# Reading a nanobody interface on the flavin prenyltransferase UbiX

The surface this nanobody covers on UbiX, from a Candidatus Bathyarchaeota archaeon, combines a short helix, the loops that follow it and part of a neighbouring strand. It offers exposed tyrosines, acidic side chains and accessible backbone.

Target sequence: MRIIIGITGASGMIYAWRLLEVLRQKMLEVYVIMTHPAEKILIHELSKKPSEVYALATGYYDIDDLTSPIASGSQNFDAMVIVPCSMASAAAIANGISKNLLLRVADISLKEGRKLILVPRETPLSVIHLTNLLKIARAGAIVMPATPAFYHNPQEIKDLVDFIVGRILQRLGLNQELFEPWKGKII

Starting nanobody: QVQLVESGGGLVQAGDSLTLSCAASGRLSSIYAMGWFRQHPGKEREFVASITWKYGVEYYADSVKGRFTISRDDVKNMVYLQMNSLKPEDTAVYYCAAAERPYNLRASEYYDYWGQGTQVTVSS

Backbone model:
């Protein structure tokens, strides 16, 4: 299984980092595409360089390389996850704007019917944001906001992150052991 | 289009260090990454290490992590493999390879150019 992880300029770099850590333990090909704004937020939030993110992956693509194999169709992929997904990237995807490699791969995912998961992190949401997310959902993508549940009794930030990462794994068709599924109110 | 020449192989004792060199020539502007693979007697070729050109991202096989270091010299068009704490199981023919595209850099089928190989023998 070959997965593209898109990382865009929104708060929540810990979700991308943790997802890459978890995916590294699986027999998968994982490639990263990171926007320039995301690089700055990565350094600010996690004190990590882009090269540390790329080292968790099988490889990476340059955001500016529109001649990349994944843009030309000479390299196939099974799924794309955009985590975190900025509202600017969501707007571009919703309106068919593909001016960089990340947006081009998202466009290919929609037109080829490949799995596309967006993890927005924005609060509050405007009508414009909601309209764009609705367009993306109607186009067949999974819109999975970074809104973790608390029923698994989280004790630290990692537990909240692992809820979202575990949900991403489930939608990719992968097993997850990061959180206990809801079993109902009474055992 | 791209030619790769390994050097620095030889016979060493367990615990010794050795540095392999790979000289690259030809059309180098299209190279995304370079790496080292090795082939044990009677086995398939296996990944050792690779380094990307733009950001210098290093990848290692688990069996060599912490003992081997890949590096590059952009001016000389050289890639090096520093091998420390060598073990008899490191005995193999070591190949330098180059890839033009960001495919799986741990998989030999995605490398476009190959050297002739250099023998490393580690005696116990």
């Amino acid at each position: 299984m070959r997965i593209i992880i898109g990382i865009t300029g929104a708060s929540g770099m810990i979700y991308a980092w943790r997802l890459l850590e978890v995916l590294r333990q699986k027999m998968l090909e994982v490639y990263v595409i990171m926007t320039h704004p995301a690089e700055k937020i990565l350094i600010h939030e996690l004190s990590k360089k882009p090269s540390e993110v790329y080292a968790l992956a099988t490889g990476y693509y340059d955001i500016d390389d529109l001649t990349s194999p994944i843009a030309s169709g000479s390299q196939n992929f099974d799924a794309m996850v955009i985590v975190p997904c900025s509202m600017a990237s969501a707007a571009a995807i919703a309106n068919g704007i593909s001016k960089n490699l990340l947006l081009r791969v998202a466009d290919i995912s929609l037109k080829e019917g490949r799995k596309l998961i967006l993890v927005p992190r924005e609060t509050p949401l405007s009508v414009i944001h909601l309209t764009n997310l609705l367009k993306i959902a109607r186009a067949g993508a999974i819109v999975m906001p970074a809104t973790p549940a608390f029923y698994h009794n989280p004790q630290e930030i990692k537990d909240l992150v692992d809820f979202i990462v575990g949900r991403i794994l489930q939608r990719l068709g992968l097993n997850q052991e990061l959180f206990e599924p809801w079993k109902g109110k009474i055992i | 289009q791209v030619q790769l020449v390994e050097s620095g192989g030889g016979l060493v004792q367990a615990g010794d260090s050795l540095t392999l060199s790979c000289a690259a020539s030809g059309r180098l502007s299209s190279i995304y990454a370079m790496g080292w693979f090795r082939q044990h007697p009677g086995k398939e070729r296996e990944f050792v290490a690779s380094i990307t050109w733009k950001y210098g991202v290093e990848y290692y096989a688990d069996s060599v992590k912490g003992r081997f270091t890949i590096s590059r010299d952009d001016v000389k068009n050289m890639v090096y493999l520093q091998m420390n704490s060598l073990k008899p199981e490191d005995t193999a023919v070591y190949y330098c390879a180059a890839a033009e595209r960001p495919y799986n850099l741990r998989a030999s089928e995605y490398y476009d150019y190959w050297g002739q190989g250099t023998q490393v023998t580690v005696s116990s």

Numbering is sequential along each chain, without an antibody scheme. All structures and binding effects here are computed rather than measured, so they may be mistaken. Each mutant is built on and compared with the template, the best design so far.

## 1. N104I

The change is N104I in CDR3, and the predicted hold on the target is looser. The asparagine rests against target E29 and T58 and hydrogen-bonds through backbone with target Y31. Isoleucine yields no reliable model of the complex, so the cause is unclear. The template stays.

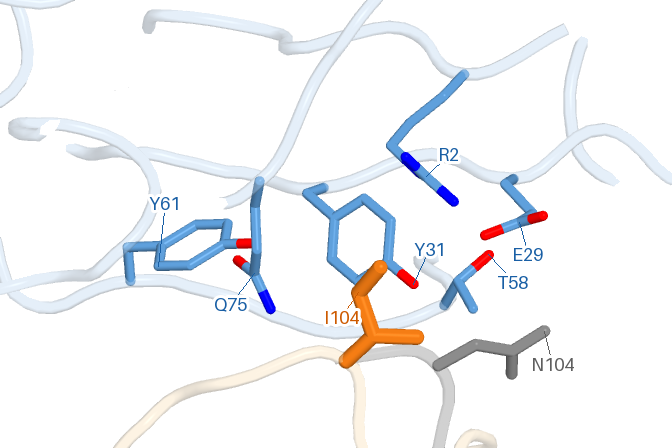
N104I near target E29, Y31 and T58, with the old side chain gray, the new one orange and target residues blue. Only one of the repeated predictions is pictured each time, with dashes for its possible hydrogen bonds; the discussion ignores those that don't recur across predictions.

## 2. Y32D

Carrying Y32D in CDR1, the binder is predicted to outperform the template. The tyrosine lies against target Y60 and bonds to its backbone, whereas aspartate has no lasting partner. The gain may be indirect: binder Y55 now reaches target E39 and P50, and binder R101 forms a salt bridge with target D65, although CDR3 gives up some packing. This becomes the template.

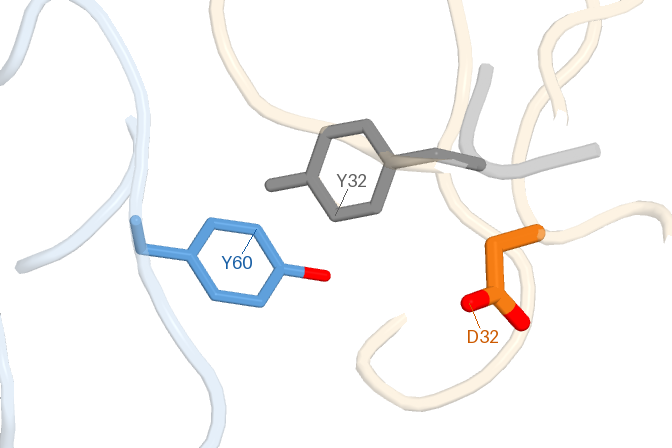
Y32D beside target Y60.

## 3. Y59W, P102V, Y103G

Predicted affinity after Y59W, P102V and Y103G turns out higher. In CDR2, tryptophan trades a hydrogen bond to the backbone of target Y54 for one to that of A57, and covers G59 and Y60. In CDR3, valine touches target Y61 as well as Y60. Glycine gives up the tyrosine's contacts with target Y61, D65 and P69 but bonds backbone to backbone with Y60, perhaps because the loop can approach more closely. No single mutation can be credited, and all three carry forward.

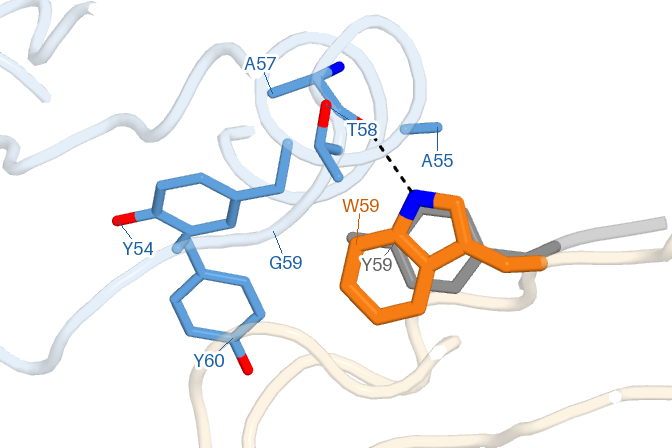
Y59W beside target Y54, A57, G59 and Y60.

## 4. Y110F

With Y110F in CDR3, the modelled hold is neither tighter nor looser. Tyrosine only grazes target Y61, and phenylalanine only grazes P69 and Q75, so the hydroxyl appears dispensable. The template stays.

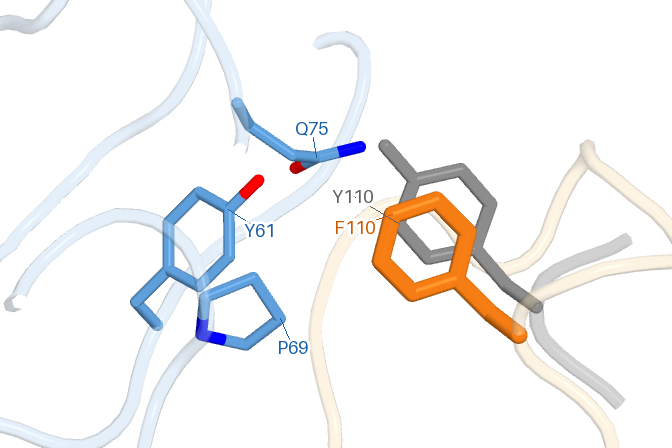
Y110F near target Y61, P69 and Q75.

## 5. V57L

The V57L mutant roughly matches the template in predicted binding. Leucine in CDR2 keeps valine's contacts with target Y54, A55 and Y60 but loses S51. Binder T52 lets go of target Y60 while binder R101 gains packing, so losses and gains may cancel. Valine is retained.

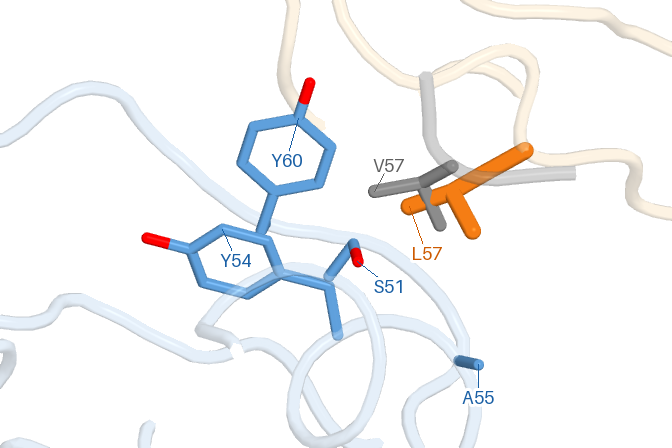
V57L against target S51, Y54, A55 and Y60.

## 6. R101N

Computed affinity following R101N is lower. This CDR3 arginine pairs with target D65, hydrogen-bonds to the side chain and backbone of T67, and lies against P69. Short, neutral asparagine scarcely reaches them, suggesting that length and charge both matter. Arginine stays.

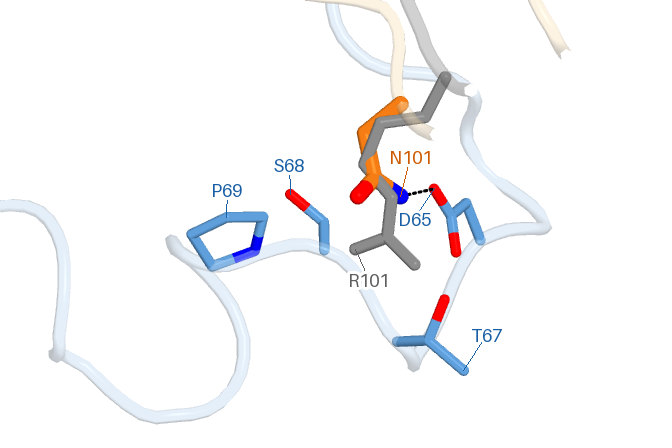
R101N near target D65, T67 and P69.

## 7. T52S, V102P, G103Y

Together, T52S, V102P and G103Y loosen the predicted hold. Serine in CDR2 preserves threonine's contacts with target Y60. Proline loses target Y61, and tyrosine regains Y61, D65 and P69 at the expense of the backbone bond to Y60. The CDR3 reversions are the likelier cause, though neither is isolated. The template stays.

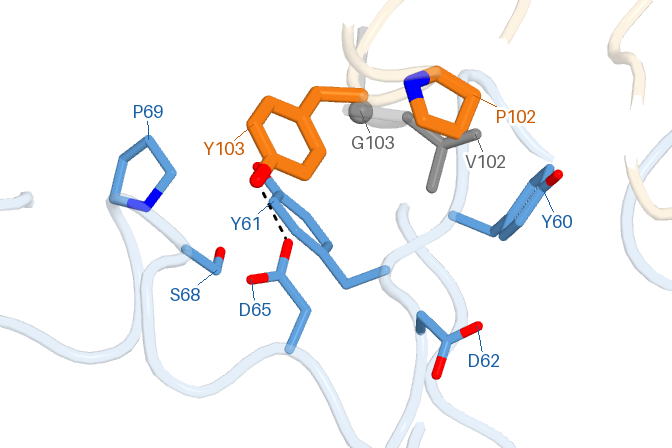
G103Y and V102P near target Y60, Y61, D65 and P69.

## 8. Y55N, W59R, N104F

Bearing Y55N, W59R and N104F, the binder is predicted to fall far short of the template. Both CDR2 rings that touch target Y60 are removed, along with the asparagine bonded to target Y31. No dependable binding arrangement emerges, so blame cannot be divided. The mutant is dropped.

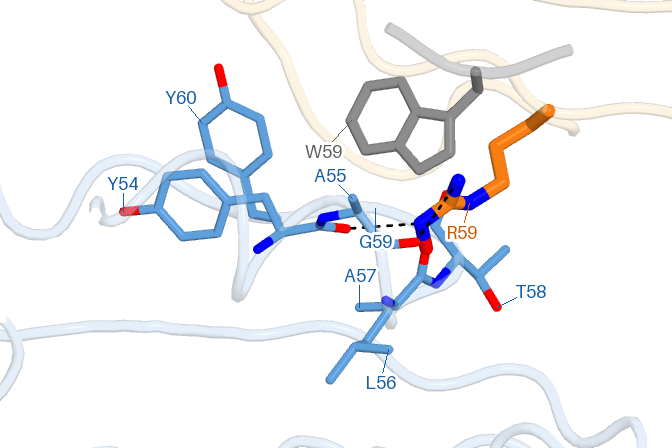
W59R near target A57, G59 and Y60.

## 9. K54R, Y55Q, G103S

Affinity after K54R, Y55Q and G103S is predicted to be lower. In CDR2, arginine forms a salt bridge with target D62, which lysine only brushes. Glutamine, however, keeps only target Y54, losing E39, P50 and Y60. Serine touches target Y61 but lacks glycine's backbone bond to Y60. These losses apparently outweigh the new charge pair, and the template stays.

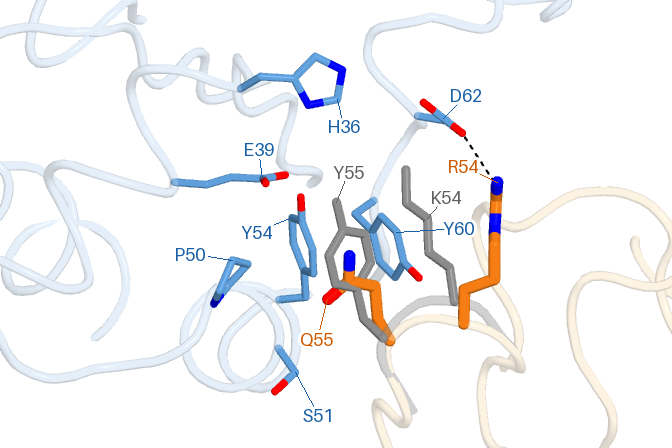
Y55Q and K54R near target E39, P50, Y54, Y60 and D62.

## 10. N104I

The change is N104I, now on the current template, and the predicted hold is tighter. Asparagine's hydrogen bond to target Y31 gives way to isoleucine packing against Y31 and Q75. The same mutation fares worse in mutant 1, so its value depends on context, plausibly the altered residues 102 and 103 next door. This becomes the template.

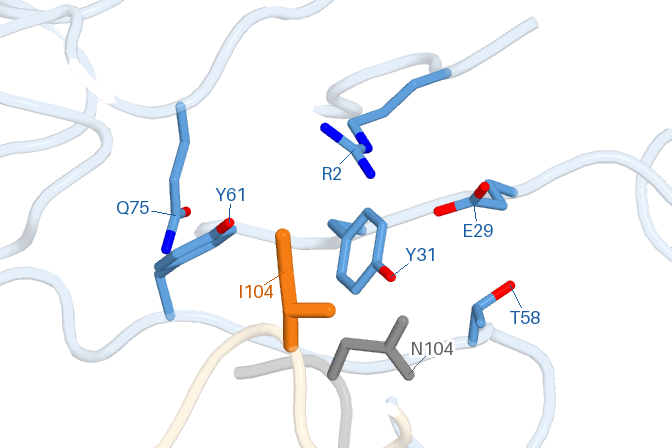
N104I near target Y31 and Q75.

## 11. T52F, V57H, R106Y

With T52F, V57H and R106Y, the binder greatly underperforms the template in prediction. Rings replace the small CDR2 residues that meet target Y60 and the CDR3 arginine lying on target T58. Crowding is plausible, but there is no trustworthy model to confirm it. The template stays.

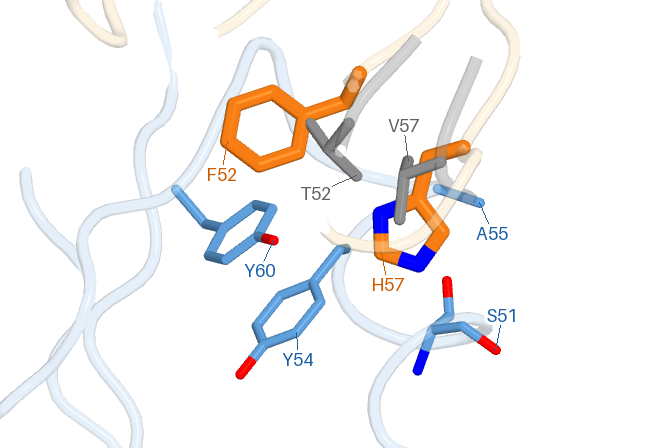
V57H and T52F near target S51, Y54, A55 and Y60.

## 12. W59Y, V102P, I104N

Predicted affinity following W59Y, V102P and I104N is much lower. Tyrosine bonds to the backbone of target Y54 instead of A57 and loses tryptophan's packing over T58, G59 and Y60. Proline loses target Y61, and asparagine loses Q75 while regaining its bond to Y31. Reduced packing may explain the drop, and none of these reversions is kept.

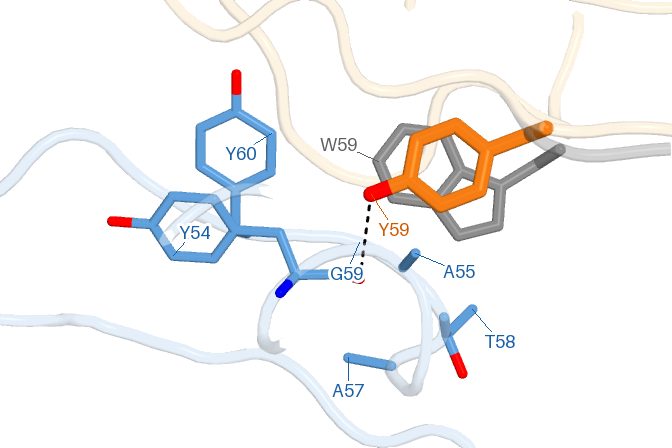
W59Y near target Y54, A57, T58, G59 and Y60.

## 13. Y55K

Y55K makes the modelled hold much looser. Lysine turns the hydrogen bond with target E39 into a salt bridge and still touches Y54 and Y60, but loses P50 and S51. This lone mutation suggests that a broad ring suits the site better than a flexible, charged chain. Tyrosine stays.

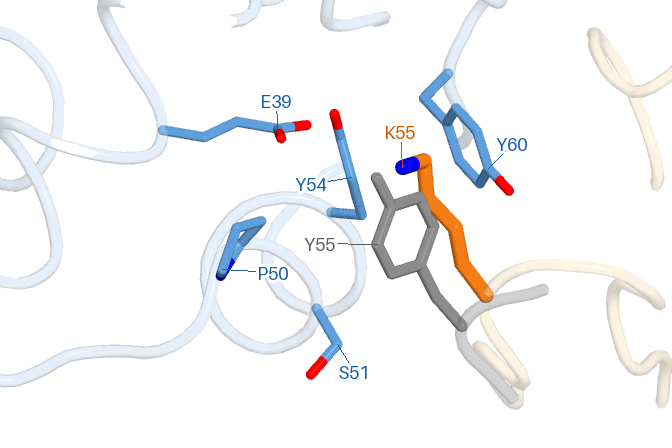
Y55K near target E39, P50, S51, Y54 and Y60.

## 14. T52A, Y55F, G103H

The mutant with T52A, Y55F and G103H is predicted to bind far less well than the template. It removes the hydroxyls bonded to target Y60 and E39 and adds bulk where the binder's backbone meets Y60. Any of these could matter, since the complex cannot be modelled with confidence. The template stays.

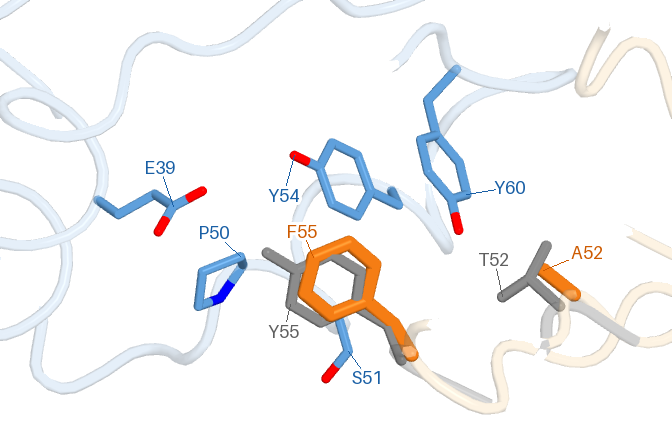
Y55F and T52A near target E39, Y54 and Y60.

## 15. R101Y, I104Q, R106T

Computed affinity after R101Y, I104Q and R106T is far lower. These replace the CDR3 side chains that engage target D65 and T67, Y31 and Q75, and T58, respectively. No reliable pose results, though the loss fits mutant 6, which also lacks R101. The mutant is dropped.

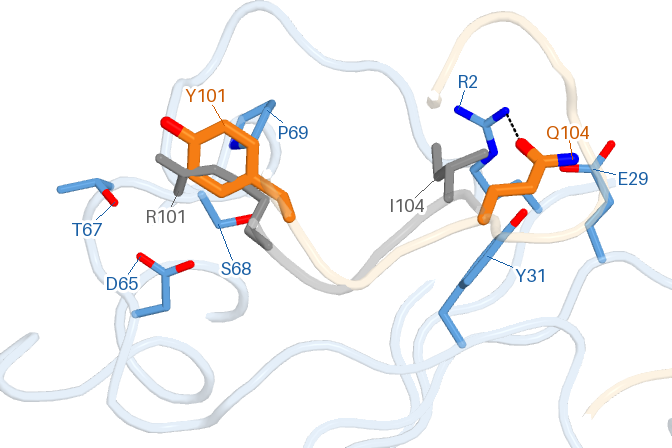
R101Y and I104Q near target Y31, D65, T67 and P69.

## 16. T52L

The change is T52L, and the predicted hold is far looser. Threonine touches and hydrogen-bonds to target Y60, while leucine is larger and has no hydroxyl. Without a credible model of the complex, crowding cannot be separated from the missing bond. Threonine stays.

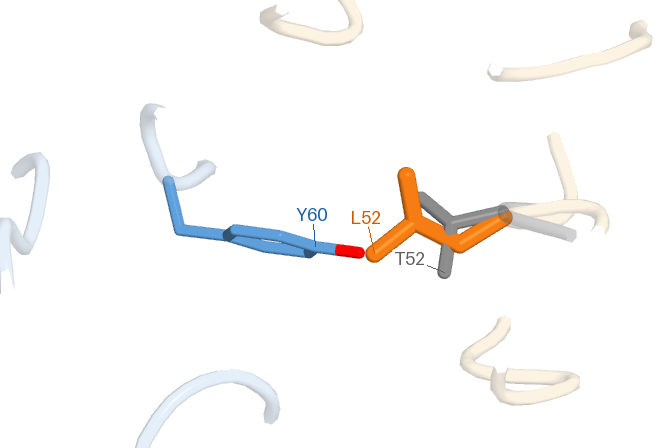
T52L, laid onto the template's pose, beside target Y60.

## 17. V102W, I104K, R106K

Carrying V102W, I104K and R106K, the binder is expected to trail the template by a wide margin. A large ring replaces the valine against target Y60 and Y61, a charge replaces the isoleucine against Y31, and the side chain on T58 shortens. The pose is too uncertain to tell which matters. The template stays.

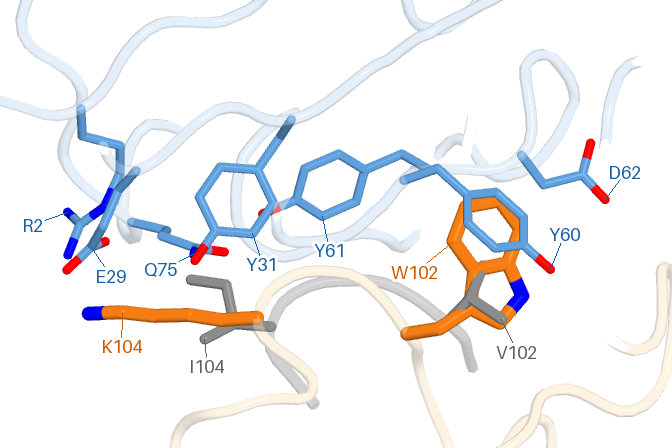
V102W and I104K near target Y31, Y60, Y61 and Q75.

## 18. D32K, W59Y, Y110E

Predicted affinity following D32K, W59Y and Y110E turns out higher. Lysine has no steady partner but removes a negative charge close to target D62. Tyrosine bonds to the backbone of target Y54 and, unlike in mutant 12, keeps contact with T58 and G59. Glutamate hydrogen-bonds to target Q75, which the old ring simply rests against. Relieved repulsion and the new bond may both help, but neither is isolated. All three mutations are kept.

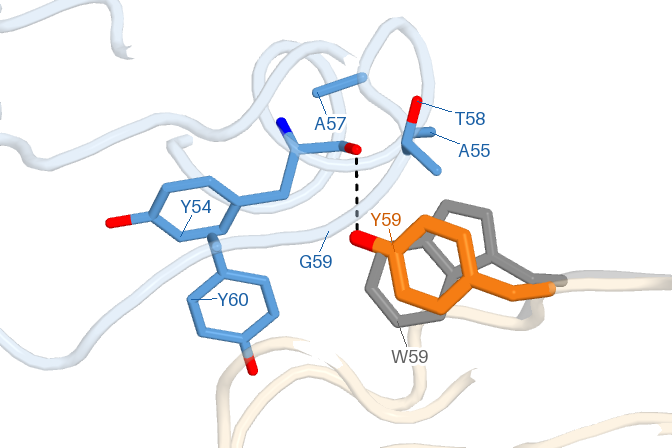
W59Y against target Y54, T58 and G59.

## What the target asks of a binder

Mutant 18 is the best design overall, with a confidently modelled interface and far better predicted binding than the start. Its net mutations are Y32K, P102V, Y103G, N104I and Y110E.

Final sequence: QVQLVESGGGLVQAGDSLTLSCAASGRLSSIKAMGWFRQHPGKEREFVASITWKYGVEYYADSVKGRFTISRDDVKNMVYLQMNSLKPEDTAVYYCAAAERVGILRASEEYDYWGQGTQVTVSS

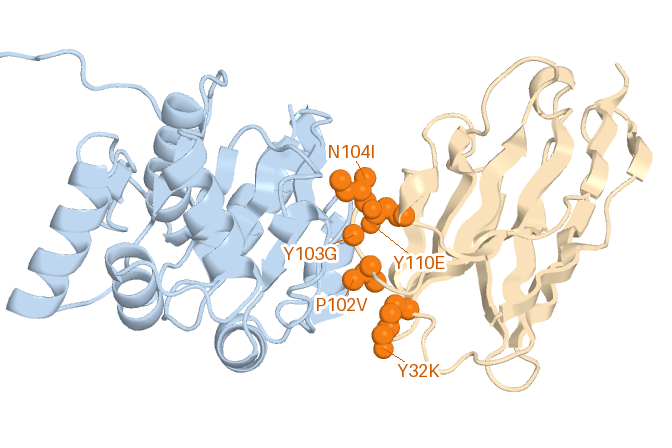
The final complex, with the target pale blue, the binder pale orange and side chains that differ from the start as orange spheres.

The predictions favor a binder that surrounds target Y60. In CDR2, this means a small hydroxyl side chain at 52, tyrosine at 55 over target P50, S51 and Y54, valine or leucine at 57, and tyrosine or tryptophan at 59 bonding to target backbone.

In CDR3, they favor arginine at 101 for target D65 and T67, valine at 102, and glycine at 103 for the backbone bond to Y60. In that setting, isoleucine at 104 suits target Y31 and Q75. Arginine at 106 and glutamate at 110 add contacts with target T58 and Q75, though neither is tested alone.

The predictions disfavor bulk at binder position 52, loss of the arginine at 101 and, less certainly, proline at 102 or a side chain at 103. They also argue against trading the ring at 55 for a salt bridge.